# Designing a nanobody against a Pedobacter DUF6252 family protein

The target, a DUF6252 family protein from Pedobacter (possibly one domain of it): NGEVWLPKGGLLDQKLDLTYDPTYAGGSFGIFANRLLSSEDKMKLSIGLTGVNKTGTYYFNNNGVIYRNSKSDCYYFENRIVSGSLTITKLDLINKFISGTFEFKLEKSGCPIINATQGRFDLKIE

The starting nanobody, numbered sequentially along the chain: QVQLVESGGGLVQAGGSLRLSCAASGLTFGLVLEGWFRQAPGKEREFVAAIDRYGETDYADSVKGRFTISRDNSKNTQYLQMNSLKPEDTAVYYCAAQRFSPDAGNNWPLYWGQGTQVTVSS

Structure prediction before any mutation:
Amino acid sequence: NGEVWLPKGGLLDQKLDLTYDPTYAGGSFGIFANRLLSSEDKMKLSIGLTGVNKTGTYYFNNNGVIYRNSKSDCYYFENRIVSGSLTITKLDLINKFISGTFEFKLEKSGCPIINATQGRFDLKIE
Amino acid sequence: QVQLVESGGGLVQAGGSLRLSCAASGLTFGLVLEGWFRQAPGKEREFVAAIDRYGETDYADSVKGRFTISRDNSKNTQYLQMNSLKPEDTAVYYCAAQRFSPDAGNNWPLYWGQGTQVTVSS
Repeated sequence: NGEVWLPKGGLLDQKLDLTYDPTYAGGSFGIFANRLLSSEDKMKLSIGLTGVNKTGTYYFNNNGVIYRNSKSDCYYFENRIVSGSLTITKLDLINKFISGTFEFKLEKSGCPIINATQGRFDLKIE
Repeated sequence: QVQLVESGGGLVQAGGSLRLSCAASGLTFGLVLEGWFRQAPGKEREFVAAIDRYGETDYADSVKGRFTISRDNSKNTQYLQMNSLKPEDTAVYYCAAQRFSPDAGNNWPLYWGQGTQVTVSS
């Protein structure tokens, strides 16, 4: 199944799901992640890209990353991405696996900076 | 294209209840991440509630235990049940949605409705 995403700051547990439609928008790719930071603290991450049809590096635009932590009312959406990219290292449609890495930085006035580094995934296409 | 239409707002006394609806059209692919935000006069838009592709819900601390988000996929409609309303809940409530198949050149666009006014009198 899914692999562990390892952002700066450490994480305890994670549920990841991946969608990929090679026939839409040049390859529509999405990751949803629910992560447990503590027993009562959840983190939700949504990553989306289009034009993903081969291995390589893809850069996020305004809406490619959405992030929410349940302990605050800081919801990072629309124009919050300072920088970031996702690299596909394996795209295996026969065995239905996609592997890669990601990193991003999100900023919202009045909210903490979100700096995810060394993100990883190795997910079965569902 | 994608259209989100909110309904169900109005004037209600403190302690009362309202149910907001958001009907969507133009969503044809992928998962829809849906939610509600609100904006009181002079304040920035703030998060209220969301429901994800797994059906899991999430709420702002100020509404936990009082508000419930749900979704009826057969009607392509999401709902926000608001109970035990307080004057502090007075705001324009916006429905928001995201789909996996964004417009060309962009990823995962986030769509907004026009908003519905909720006024809670003391």

Every structure and binding effect here is a computed prediction, and none has been measured.

## Mutant 1

Q: If the baseline, our best binder so far, acquires D to Y at position 58, which way does predicted binding move?

A: Downward. D58, in the binder's CDR2, forms a salt bridge with target R68. With tyrosine there, the complex cannot be modelled reliably. Lost charge pairing and added bulk are both possible causes.

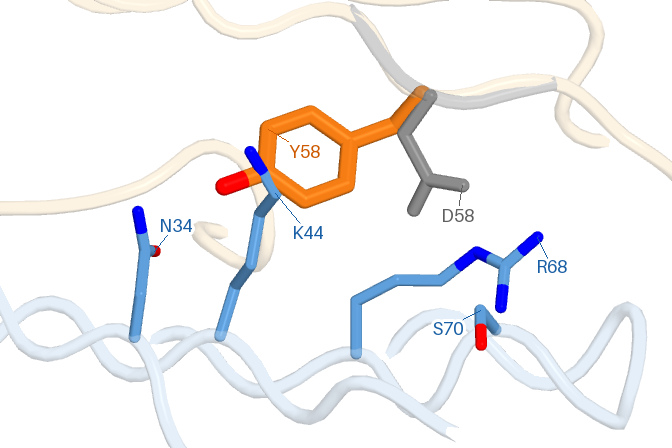
D to Y at position 58, laid onto the baseline pose near target K44 and R68, with the old side chain gray, the new one orange and target residues blue. Only one of the repeated predictions is pictured each time, with dashes for its possible hydrogen bonds; some don't hold up in repeat predictions, and the text doesn't count them.

## Mutant 2

Q: With P to F at position 102 and N to V at position 106, is the mutant predicted to bind less well than the baseline?

A: No, about as well. In CDR3, P102 rests against target T50, whereas F102 meets T19. Position 106 only grazes the target either way. Binder E56 gains a salt bridge with target K15 while other contacts go, so the changes may cancel. Neither mutation is kept.

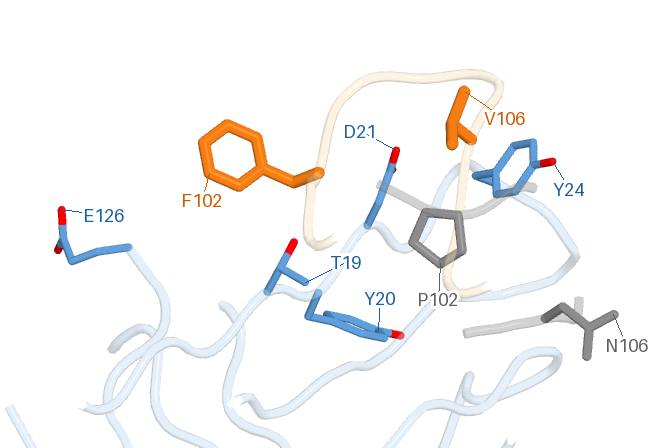
P to F at position 102 and N to V at position 106, with the baseline laid onto the new pose, near target T19 and Y24.

## Mutant 3

Q: Say we put D to A at position 58. Is the prediction a gain, a loss or no real change?

A: A loss. The salt bridge to target R68 is again removed, and again no dependable pose emerges. Since a small side chain suffers as a large one does, the missing negative charge is the likelier explanation.

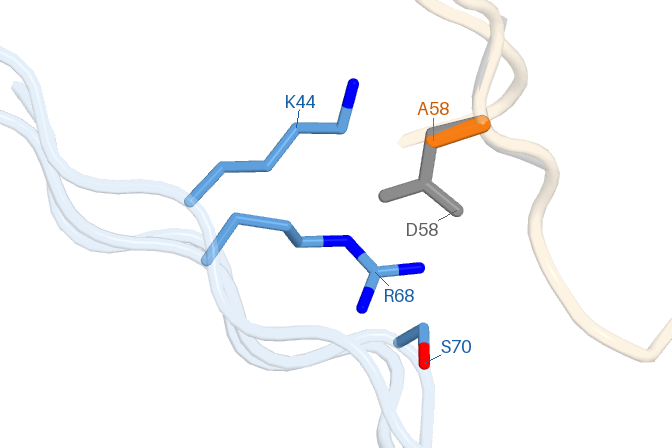
D to A at position 58, laid onto the baseline pose near target K44, R68 and S70.

## Mutant 4

Q: Given R to I at position 53 and D to N at position 58, where is binding expected to go?

A: Down. These CDR2 mutations remove the charges that pair with target D17 and R68, respectively, and the binder's placement becomes uncertain. Asparagine has aspartate's shape without its charge, which fits the earlier results at 58, but the two mutations' effects cannot be separated.

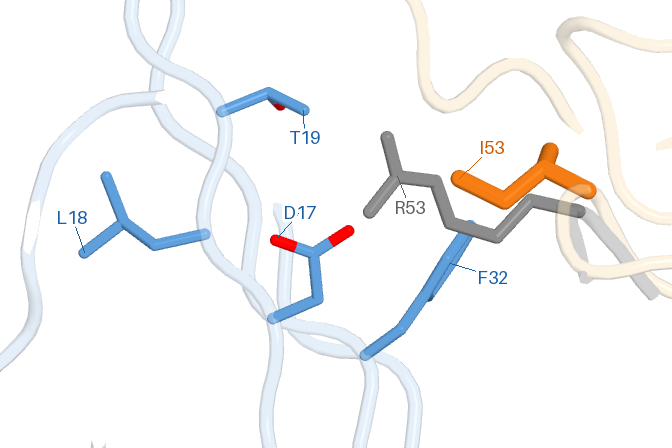
R to I at position 53, laid onto the baseline pose near target D17, T19 and F32.

## Mutant 5

Q: Would E to S at position 56 leave predicted binding weaker than the baseline's?

A: No, much the same. In this pose, CDR2's E56 only brushes target K44, and serine likewise skims K42 and K44. There is apparently little to lose here. The baseline stays.

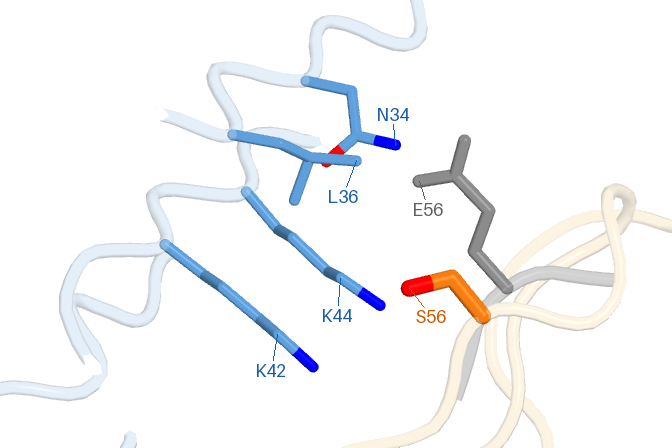
E to S at position 56, near target N34, K42 and K44.

## Mutant 6

Q: Suppose we combine Q to V at position 98 with N to G at position 107. Predicted gain, loss or neither?

A: A gain, and both CDR3 mutations enter the baseline. Q98 hardly reaches the target, whereas valine nestles against its hydrophobic I66 and F77. Glycine gives up N107's hydrogen bonds to target G48 and T50 and makes only glancing contact. Elsewhere, binder L33 now meets target F77, and binder A50 meets Y75.

Better nonpolar packing and a less crowded loop may outweigh the lost hydrogen bonds, though neither mutation is tested alone.

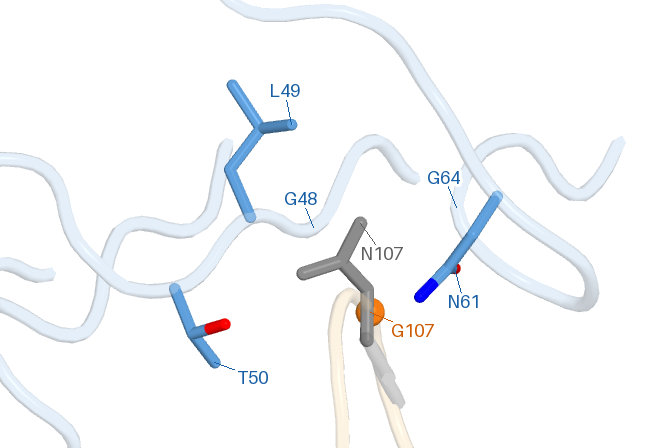
N to G at position 107, near target G48, L49 and T50.

## Mutant 7

Q: If the baseline takes Y to F at position 54 and L to Y at position 110, which way does computed binding shift?

A: Upward, and both are carried forward. In CDR2, F54 loses tyrosine's hydrogen bond to the backbone of target F32, but still lies against K15, D17, F32 and N34, and adds L16. In CDR3, Y110 keeps leucine's contacts with target F77 and E78 and extends to N63 and I66. Broader coverage by aromatic rings plausibly helps, but the credit belongs to the pair.

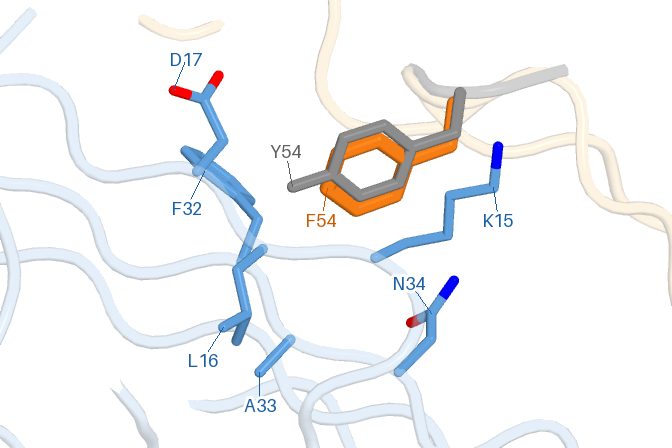
Y to F at position 54, near target K15, L16, D17, F32 and N34.

## Mutant 8

Q: Is a mutant with W to Q at position 108 expected to bind less well than the baseline?

A: Yes, less well. CDR3's W108 spreads over target F32, S46, I47, G48 and I66, while glutamine finds no lasting contact. Binder V32 and L33 lose aromatic partners on the target too. A flexible polar side chain probably cannot replace a broad ring on this largely nonpolar surface.

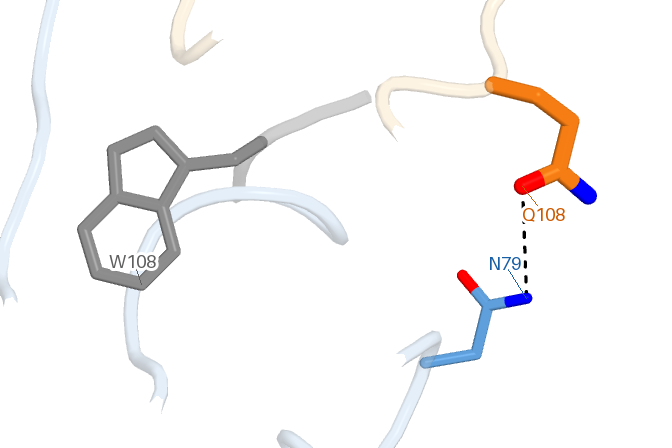
W to Q at position 108, with the baseline laid onto the new pose, near target N79.

## Mutant 9

Q: Say we introduce R to K at position 53 and F to S at position 54. Gain, loss or no real change in predicted binding?

A: A large loss. R53's salt bridge with target D17 disappears, as does F54's packing from K15 to N34, and neither replacement holds on to the target. Binder D52 also loses its hydrogen bond to target N34. Lysine preserves the charge, so the missing ring is the stronger suspect, though this mutant cannot prove it.

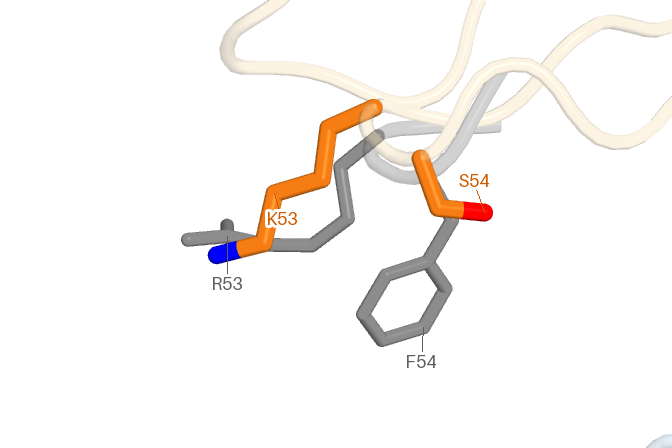
R to K at position 53 and F to S at position 54, with the baseline laid onto the new pose and no target residue in view.

## Mutant 10

Q: If the present baseline acquires D to Y at position 58, which direction does predicted binding take?

A: Downward. This time there is a pose to inspect: tyrosine leans against target K44 and R68 but cannot make aspartate's salt bridge. Binder K64 also ends up near the like-charged target R68. Touching this basic patch seems a poor substitute for pairing with its charge.

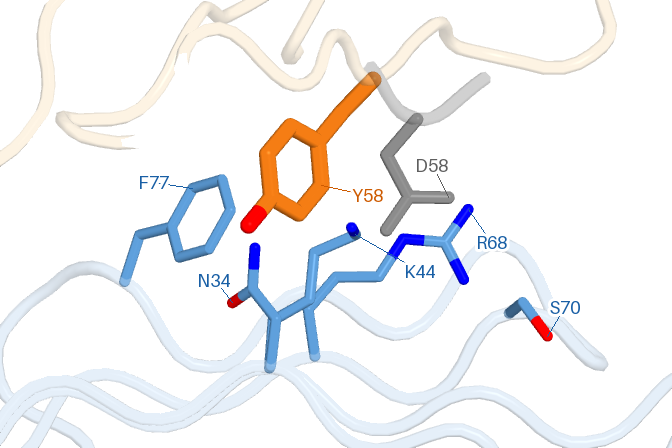
D to Y at position 58, near target K44, R68 and F77.

## Mutant 11

Q: Would A to F at position 104 together with W to S at position 108 weaken modelled binding?

A: Yes, greatly, and no trustworthy pose remains. CDR3's A104 has no stable contact to give up, whereas W108 covers the target's surface from F32 to I66. Removing tryptophan probably accounts for much of the drop, given mutant 8, but the bulky F104 may contribute.

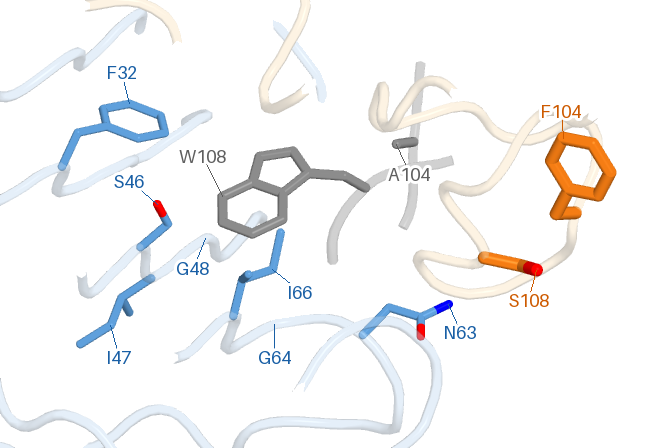
A to F at position 104 and W to S at position 108, laid onto the baseline pose near target F32, G48 and I66.

## Mutant 12

Q: Take R to V at position 53 with G to S at position 105. Do we predict a gain, a loss or no real change?

A: No real change, so neither is kept. Valine forfeits the salt bridge to target D17 but still touches F32. Position 105, in CDR3, stays at the fringe of target T50. Unless serine compensates, that salt bridge looks dispensable, which points further toward positions 58 and 54 as the trouble in mutants 4 and 9.

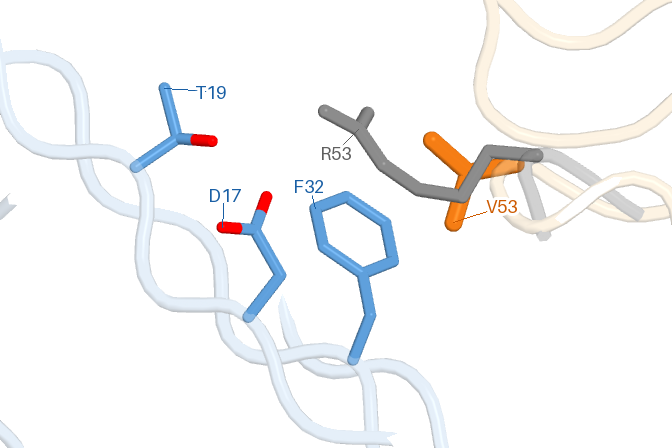
R to V at position 53, near target D17, T19 and F32.

## Mutant 13

Q: With A to P at position 104, which way is binding expected to move?

A: Upward, and proline joins the baseline. Where alanine has no persistent partner, proline sits against A25 in a target loop. Proline also restricts the backbone, so it may hold CDR3 in a favorable shape. In the binder's framework, R45 gains a salt bridge with target E78, and F47 meets F77.

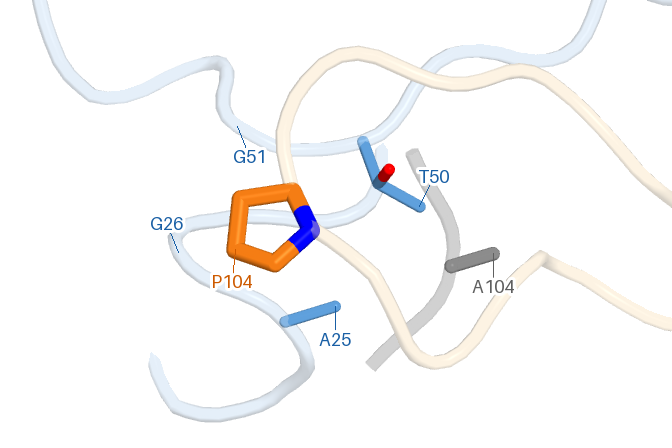
A to P at position 104, with the previous baseline laid onto the new pose, near target A25, G26 and T50.

## Mutant 14

Q: Is the mutant with E to D at position 56 predicted to bind less well than the baseline?

A: No, about equally. By now, binder E56 forms salt bridges with target K15 and K44 and a hydrogen bond with N34. The shorter aspartate retains K15 and N34 but loses K44, apparently at little cost. E56 stays.

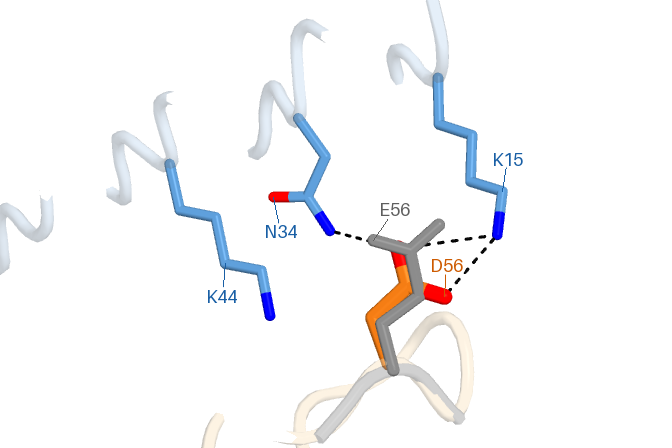
E to D at position 56, near target K15, N34 and K44.

## Mutant 15

Q: Say we install G to Y at position 107. Is that a computed gain, a loss or a draw?

A: A loss. Glycine makes only light contact, while tyrosine presses against target L49, T50 and N61 and hydrogen-bonds to the backbone of target Y59. However, binder L33 loses target I66, F47 loses F77, and T57 loses its backbone hydrogen bond to K44. The ring may win local contacts by nudging the rest of the binder out of place.

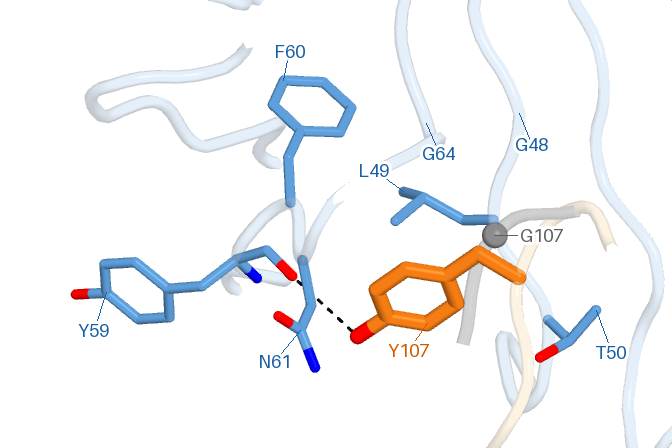
G to Y at position 107, near target L49, T50, Y59 and N61.

## Mutant 16

Q: If the baseline acquires F to P at position 29 and N to G at position 106, where does predicted binding go?

A: It stays roughly level, and neither is kept. Position 29, in CDR1, makes no regular contact with either side chain. N106's backbone hydrogen-bonds to target T50, whereas glycine merely brushes T50 and N61. New contacts elsewhere, such as binder T57's backbone hydrogen bond to target K42, may offset this.

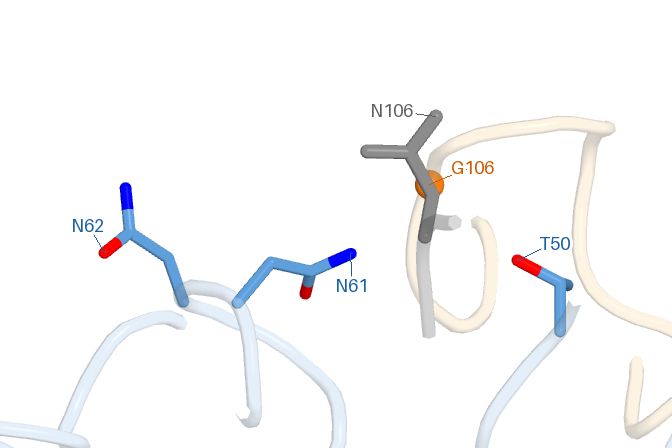
N to G at position 106, near target T50, N61 and N62.

## Mutant 17

Q: Would D to S at position 52 make the baseline a weaker binder in the prediction?

A: Yes, far weaker. CDR2's D52 forms a salt bridge with target K44 and a hydrogen bond with N34. Serine, shorter and uncharged, sustains neither. Binder F54 also loses target K15, and R45 loses E78, suggesting that this aspartate helps position the wider interface.

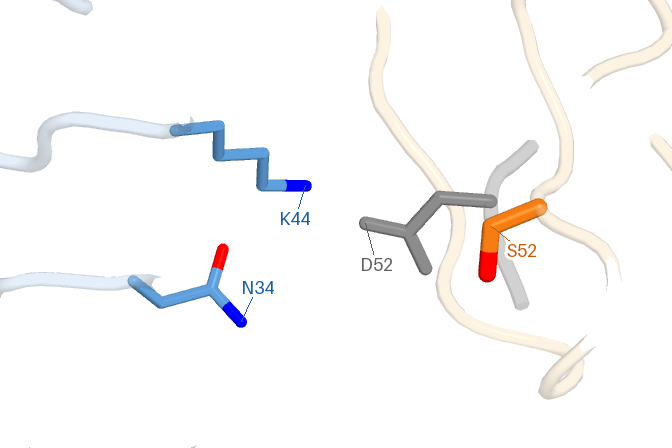
D to S at position 52, near target N34 and K44.

## The final design

The best design is mutant 13, predicted to bind far better than the start. It carries Y to F at position 54, Q to V at position 98, A to P at position 104, N to G at position 107 and L to Y at position 110.

Its sequence: QVQLVESGGGLVQAGGSLRLSCAASGLTFGLVLEGWFRQAPGKEREFVAAIDRFGETDYADSVKGRFTISRDNSKNTQYLQMNSLKPEDTAVYYCAAVRFSPDPGNGWPYYWGQGTQVTVSS

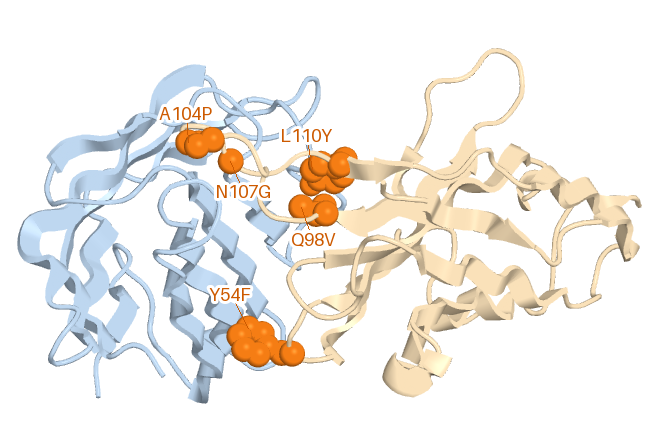
The final complex, with the target pale blue, the binder pale orange and the side chains that differ from the start as orange spheres.

## What this target wants

The predictions favor acidic side chains at binder positions 52 and 58, facing the target's basic K44 and R68. Every mutant that removes either aspartate has weaker predicted binding. Not every salt bridge matters equally, since positions 53 and 56 tolerate substitutions that drop one.

They also favor aromatic coverage. W108 lies over target F32, G48 and I66, F54 over K15 to D17 and F32, and Y110 against N63, F77 and E78. F54 and Y110 arrive together, so their separate worth is unknown. Binder F100 makes broad contact from target Y24 to T50, and L33, F37 and F47 gather around target F77, but none of these is tested by mutation.

Elsewhere in CDR3, the predictions favor proline at 104, beside target A25, and the pairing of valine at 98 with glycine at 107. The loop's backbone can then lie close to the target, hydrogen-bonding to T50 in the final model.

They argue against neutralizing 52 or 58, replacing the ring at 108 (and probably 54) with a smaller polar side chain, and crowding 107 with a bulky one, even when it adds contacts of its own.